Interviewer: The target is an NlpC/P60 domain-containing protein, with this sequence: MHPTNDFTDLLGTPFEQMKCWELVAEVYRRSGIELPNYTDVQMGDWQEIREPGEMNVLVFALYGKELDHVGVYIGAGNFIHATQKSGVCIEHISKYVPRLRHIYRWKGDTNG

The starting nanobody, numbered sequentially like the target, is: EVQLVESGGGLVQAGGSLRLSCVASGISIGDVPMAWYRQPPGNERDWVATILSVAILYADSVKGRFTVSRDNAKNTLYLQMNSLEPEDTATYYCWDSDNEIWGQGTLVTVSS

Modelled complex:
């Protein structure tokens, strides 16, 4: 999947049907990468990076002080995530910077 | 008690430079998520830059002109502002994202 691939068919998917990690996994699956279930995620498979790039996972403390929310950076300051209020949506990172905590790049095999 | 104290504001001509400081007490700012915001006269507070444990992000309007950094030995966050424009005129605030604490602000006035 190229960085410019369209995710518009996902927009508006209710949170009950696709939660934040499930959305991340779907975006990655469209790129040919099968991510583990959330409970099986190994942090050694991810590299923390300084500036967001396409496909990077953004990690937030959105609802409290604990890391509790994720999304995928898709370029030009935008990321896609699943929210309780709007379901799956694309928003600009500047709205969420007070809650942003980490940016991760997948280190695993892209063809595997 | 956590306190943030900004300094370094002043009057500067367009095209000039200033370096703002934010001295923290009551916390070590090491890997703490910190940010700079600014409030232009008569306007809302706008995000300027964020520094996380690894990532550093800038608003589009300041990217390439402003640089955030920190000095852990002095427990101080910096904002280096170059190529200043009249629209950069604002009160600049330091922000501690985890504790949700603002500094008192420092006024920057850029004359044309």
């Amino acid at each position: 999947m190229h960085p410019t691939n369209d995710f518009t068919d996902l927009l508006g998917t209710p949170f009950e049907q696709m939660k934040c990690w499930e959305l991340v996994a779907e975006v990655y699956r469209r790129s040919g990468i099968e991510l583990p279930n959330y409970t099986d995620v190994q942090m050694g498979d991810w590299q923390e990076i300084r500036e967001p790039g396409e496909m990077n996972v953004l990690v937030f403390a959105l609802y409290g002080k604990e890391l509790d929310h994720v999304g995928v950076y898709i370029g030009a300051g935008n990321f896609i995530h699943a929210t309780q209020k709007s379901g799956v949506c694309i928003e600009h990172i500047s709205k969420y910077v007070p809650r942003l905590r980490h940016i991760y790049r997948w280190k695993g095999d892209t063809n595997g | 008690e956590v306190q943030l104290v900004e300094s370094g504001g002043g009057l500067v001509q367009a095209g000039g430079s200033l370096r703002l400081s934010c001295v923290a007490s009551g916390i070590s700012i090491g890997d703490v998520p910190m940010a700079w915001y600014r409030q232009p006269p008569g306007n809302e507070r706008d995000w300027v830059a964020t520094i996380l444990s690894v990532a550093i992000l800038y608003a589009d309007s300041v990217k390439g002109r402003f640089t955030v950094s920190r000095d852990n030995a002095k427990n101080t966050l910096y904002l280096q502002m170059n190529s200043l424009e009249p629209e950069d005129t604002a009160t600049y605030y330091c922000w501690d994202s985890d504790n949700e604490i603002w500094g008192q602000g420092t006024l920057v006035t850029v004359s044309s």

Designer: Every structure and every effect on binding discussed here is computed rather than measured.

Interviewer: Would D98E, in the binder's CDR3, be a setback?

Designer: No, it is a predicted advance and becomes the reference. The binder's D98 forms a salt bridge with the target's R101. Glutamate keeps the charge but is one carbon longer, and it only grazes R101 and K65. The contacts don't explain the gain, though that salt bridge appears dispensable.

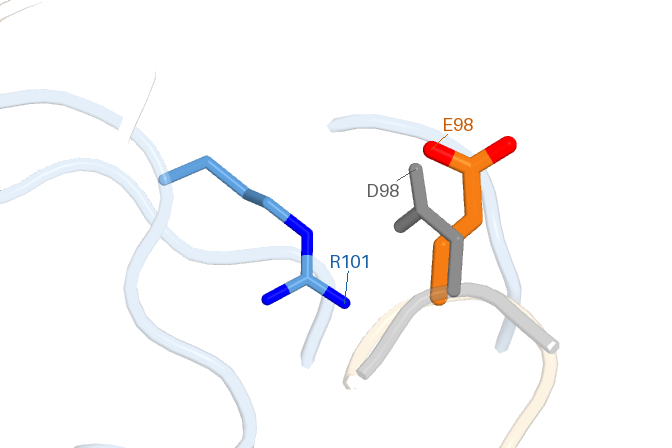
D98E beside the target's R101, with the old side chain gray, the new one orange and target residues blue. Here and below, any dashes link polar atoms that lie close in one sampled model; a bond that most other predictions lack is treated as absent in the text.

Interviewer: Are P33L in CDR1 and E98G in CDR3 tolerated together without loss of affinity?

Designer: No, predicted affinity falls sharply. In the reference, P33 rests against the target's R101, but the variant has no reliable placement on the target. Removing a rigid proline and adding a flexible glycine could loosen both loops, though I can't separate their effects.

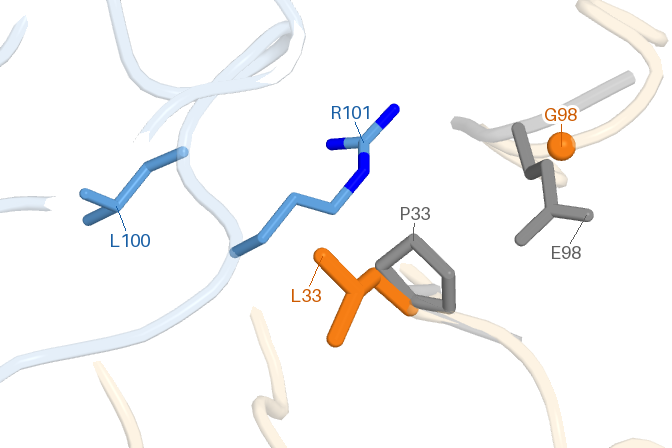
P33L and E98G laid onto the reference pose, with the target's L100 and R101.

Interviewer: Suppose the reference acquires V32L in CDR1, plus S53R, A55G and I56L in CDR2. Which way would binding move?

Designer: Upward, by prediction, and all four are carried forward. S53 only brushes the target's E48, R101 and H102, whereas arginine forms a salt bridge with E48. L56 keeps the main-chain hydrogen bond to the target's R50 and adds packing against it. Glycine at 55 gives up alanine's packing on R50 and I103 for light contact, and position 32 makes no lasting contact either way. The new charge pair is a plausible contributor, but this step isolates nothing.

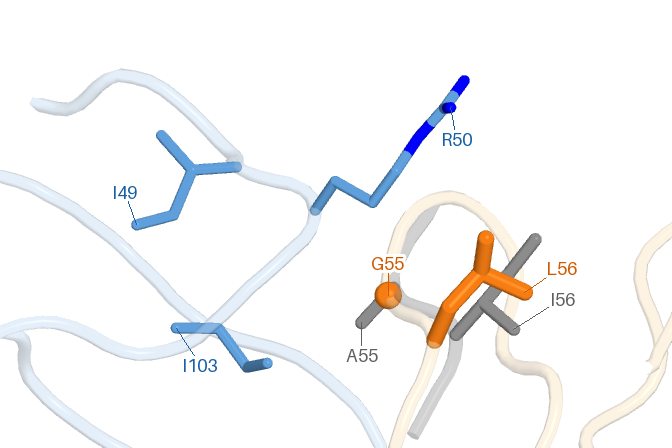
A55G and I56L with the target's I49, R50 and I103.

Interviewer: Would L57F, in CDR2, hurt the binder's grip?

Designer: Yes, the modelled grip is much weaker. L57 nestles against the target's P52 and L100. Phenylalanine keeps P52 but trades L100 for I93 and V97, while the binder's L52 picks up I103. Both side chains are hydrophobic, so I suspect shape: a flat ring may not fit where branched leucine does.

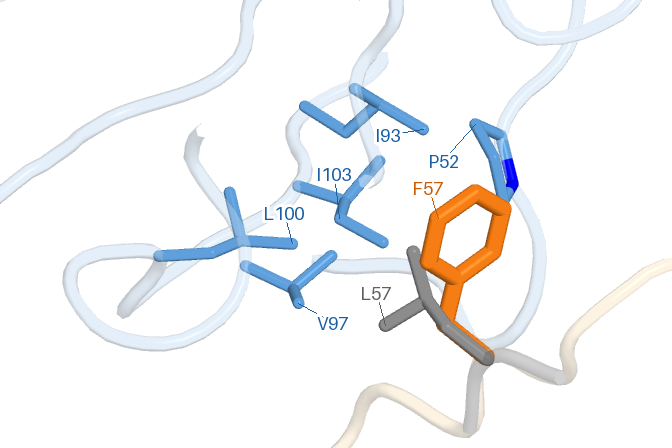
L57F among the target's P52, I93, V97, L100 and I103.

Interviewer: Would E100Q, in CDR3, set the binder back?

Designer: Yes, predicted binding worsens. The binder's E100 makes a salt bridge with the target's R99, and glutamine hardly reaches that arginine. Since the two side chains are nearly the same size, the negative charge is probably what matters.

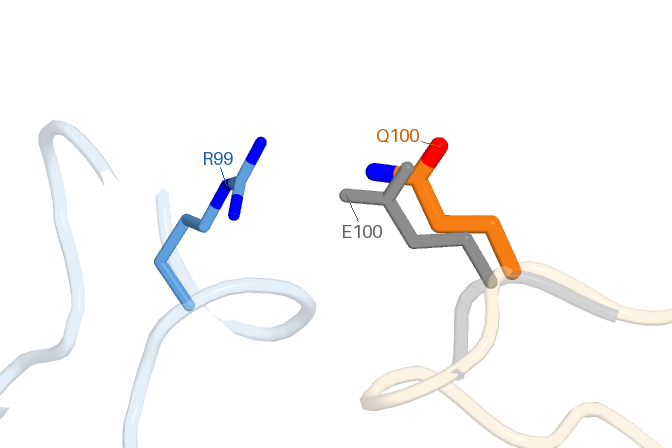
E100Q beside the target's R99.

Interviewer: Can the binder take V54L, G55Y and L56F in CDR2, with E100A in CDR3, and keep its affinity?

Designer: No, the expected loss is large, and no dependable bound arrangement emerges. In the reference, positions 54 to 56 lie along the target's E48, I49 and R50, with V54 packing against all three. Enlarging three neighbours may crowd that stretch, and alanine cannot pair with R99. Any of these could contribute.

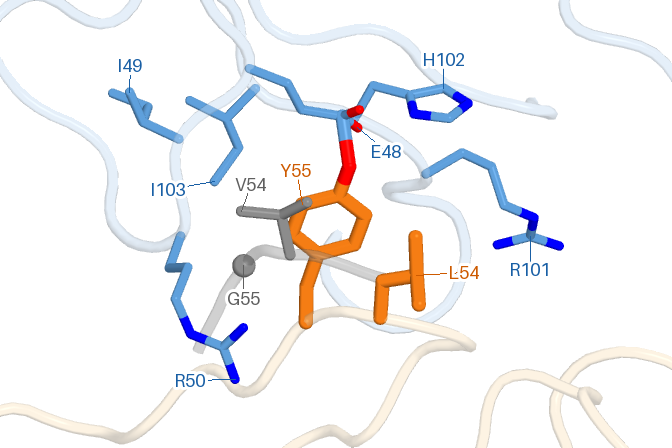
G55Y and V54L with the target's E48, I49, R50, R101, H102 and I103.

Interviewer: If the reference acquires G55Q alone, where does binding go?

Designer: Far downward, in the prediction. Glycine only skims the target's I49, R50 and I103. Glutamine hydrogen-bonds to the backbone of I49 and packs against the other two, but the binder's L56 loses its main-chain bond to R50, and L57 loses the target's L100. The larger side chain seems to gain its contacts by displacing its neighbours.

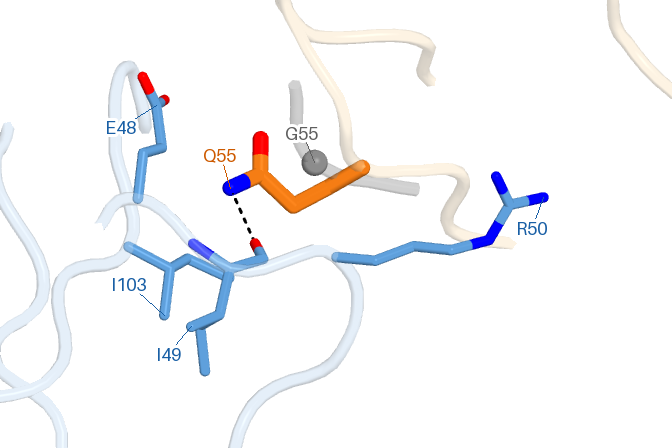
G55Q with the target's E48, I49, R50 and I103.

Interviewer: Would R53G with L57M, both in CDR2, weaken the hold on the target?

Designer: Yes, the computed hold weakens greatly. Glycine at 53 forfeits the salt bridge to the target's E48 and makes no stable contact. Methionine at 57 keeps P52 and reaches I93 and I103, but leaves the target's L100, as phenylalanine does. Either change, or both, could be responsible.

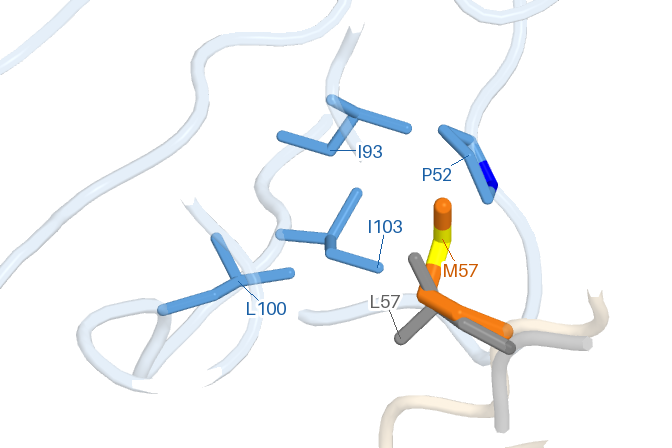
L57M among the target's P52, I93, L100 and I103.

Interviewer: Would P33A, R53K, S97N and E98W, spread over all three loops, be a move backward?

Designer: Yes, a large one in predicted binding. Alanine at 33 still packs on the target's R101. Lysine at 53 is positive like arginine, yet fails to hold E48. Position 97 exchanges its backbone hydrogen bond to R101 for packing and a hydrogen bond at the target's P98, and W98 leans on K65. The lost salt bridge is one suspect among several.

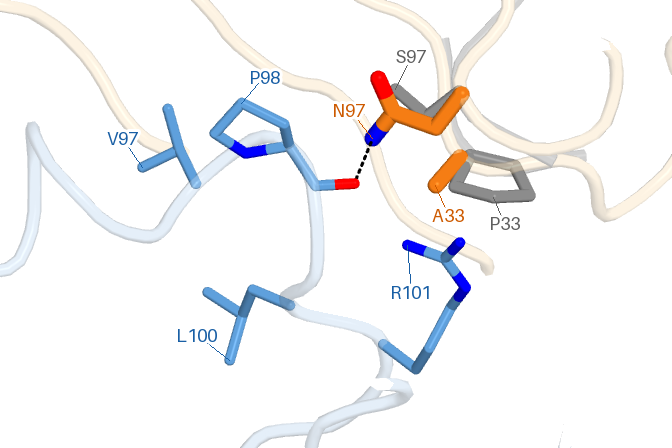
S97N and P33A with the target's V97, P98, L100 and R101.

Interviewer: Does affinity survive T50S and L52R in CDR2, together with S97A and E98P in CDR3?

Designer: No, modelled affinity drops steeply, and the binder finds no convincing position. In the reference, T50 just touches the target's V97, and L52 packs against L100 and R101. Arginine at 52 would bring a positive charge to a hydrophobic contact beside another arginine, and proline could distort CDR3. With four substitutions, those remain guesses.

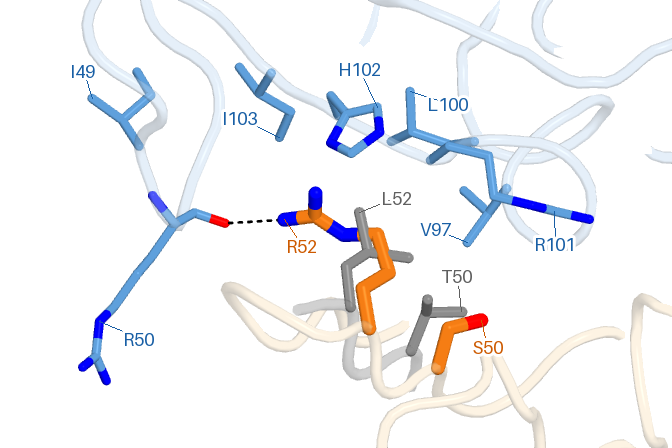
L52R and T50S with the target's I49, R50, V97 and L100 through I103.

Interviewer: Imagine the reference with G30K in CDR1 and N99Y in CDR3. Which direction does binding take?

Designer: It is expected to rise, and this becomes the reference. Neither new side chain keeps a contact with the target, and position 99 even loses its light touch on K65. Elsewhere, the binder's L52 gains I103, W95 packs against the target's P98, and the backbone of E98 hydrogen-bonds to K65. The benefit may be indirect, through how the loops sit, and I can't assign it to either substitution.

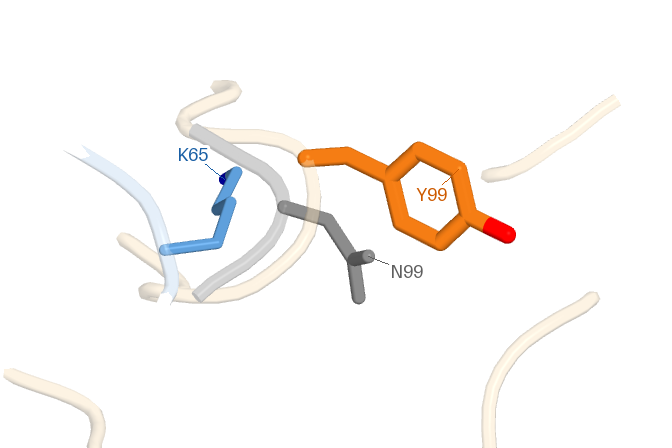
N99Y with the target's K65.

Interviewer: Would the variant with L52W and S97F loosen the grip?

Designer: Yes, severely in the prediction, with no trustworthy docked structure. The binder's L52 now fits against the target's L100, R101 and I103, while the backbone of S97 bonds to K65. Large aromatic rings might overfill either site.

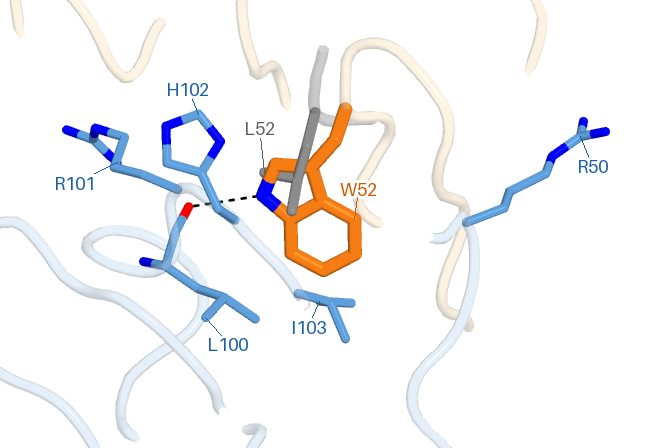
L52W with the target's R50, L100, R101, H102 and I103.

Interviewer: Would S97T on its own cost the binder ground?

Designer: Yes, computed binding declines. Position 97 loses its backbone hydrogen bond to the target's K65 and only brushes P98 and R101. The binder's E98 loses its backbone bond to K65 too, forming a salt bridge there instead. Threonine's branch near the main chain may shift the loop, and the new charge pair apparently doesn't compensate.

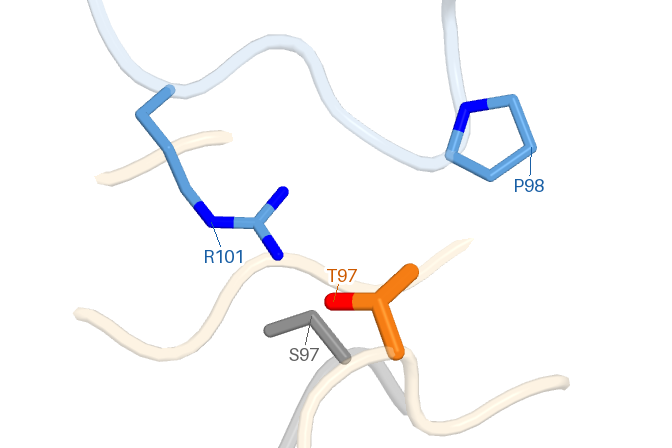
S97T with the target's P98 and R101.

Interviewer: Is L52D, in CDR2, tolerated without a drop in affinity?

Designer: No, predicted affinity falls heavily, and the complex no longer has a well-defined arrangement. Leucine covers the target's L100, R101 and I103. Aspartate might seem a partner for R101, but it puts a short, charged group against a largely hydrophobic surface. This lone substitution suggests that nonpolar packing matters here, consistent with the variants carrying arginine or, if it is too bulky, tryptophan.

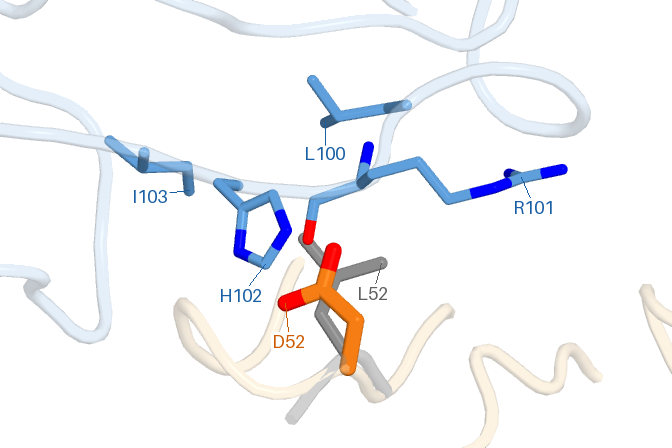
L52D laid onto the reference pose, with the target's L100, R101, H102 and I103.

Interviewer: If the reference takes on L56E and E100N, which way does binding head?

Designer: Well downward, as modelled. E56 keeps the main-chain bond to the target's R50 and adds a salt bridge with it, and the binder's E98 gains one with K65. However, N100 loses hold of the target's R99. That echoes E100Q, although L56E may share the blame for this larger decline. More salt bridges need not mean better predicted binding.

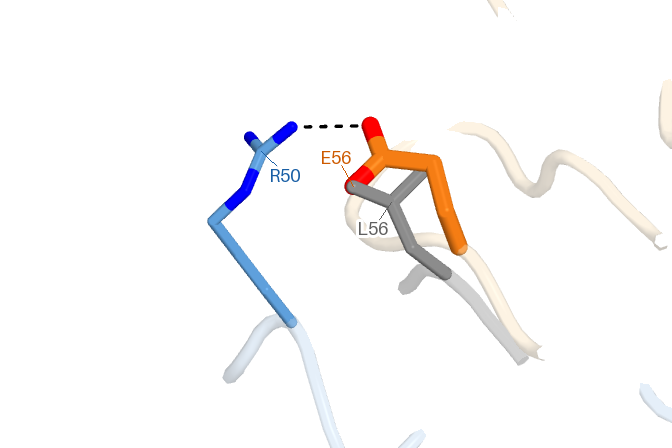
L56E beside the target's R50.

Interviewer: Would L57Y hurt the binder's hold?

Designer: Yes, it is predicted to weaken considerably. In the reference, L57 contacts the target's P52, I93, L100 and I103. Tyrosine keeps the first two and reaches V97, but loses L100 and I103, even as the binder's L56 gains packing on R50. As with phenylalanine, the ring seems a poor match for this hydrophobic patch.

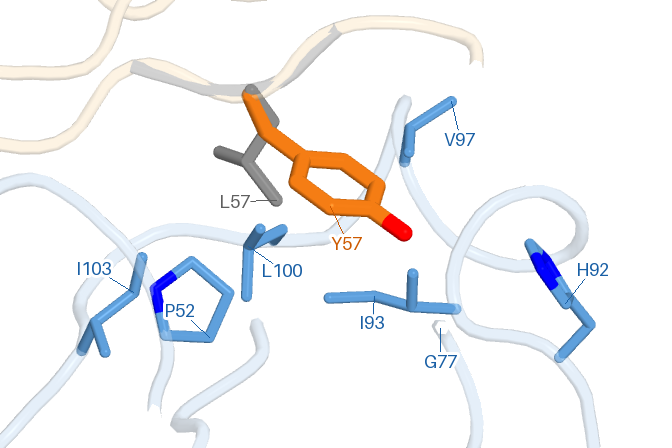
L57Y with the target's P52, G77, H92, I93, V97, L100 and I103.

Interviewer: Which design comes out best overall?

Designer: The one carrying G30K, V32L, S53R, A55G, I56L, D98E and N99Y. It is predicted to bind far better than the start, with a confidently modelled interface. Its sequence is: EVQLVESGGGLVQAGGSLRLSCVASGISIKDLPMAWYRQPPGNERDWVATILRVGLLYADSVKGRFTVSRDNAKNTLYLQMNSLEPEDTATYYCWDSEYEIWGQGTLVTVSS

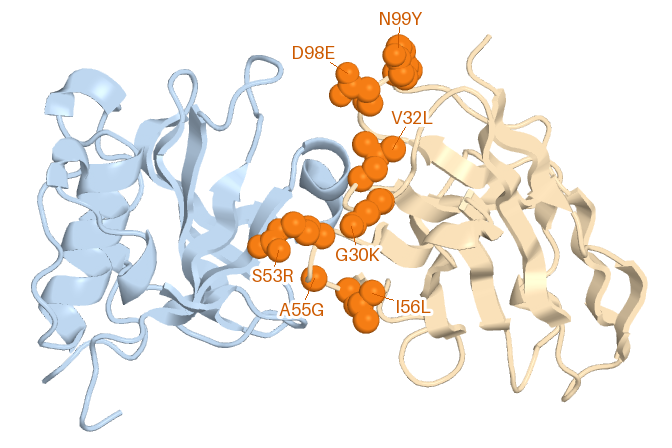
The whole final complex, with the target pale blue, the binder pale orange and side chains that differ from the start as orange spheres.

Interviewer: What does this target want from a binder?

Designer: The predictions favor a hydrophobic centre, with leucines at binder positions 52 and 57 covering the target's L100 and I103 and their neighbours. The binder's W47 packs on the target's S94 and V97, and W95 on P98, though neither tryptophan is varied here.

Along the target's E48 to R50, they favor valine packing at 54, a small residue at 55 and a main-chain hydrogen bond from 56. Two charge pairs complement that packing: the binder's R53 with the target's E48, and the binder's E100 with the target's R99, the second being supported by a single substitution. In CDR3, they favor serine at 97 and glutamate at 98, with both backbones bonded to K65.

They argue against charge at 52, aromatic rings at 57, bulk at 55, branching at 97 and a neutral residue at 100. A new contact is a doubtful bargain when it displaces these established ones.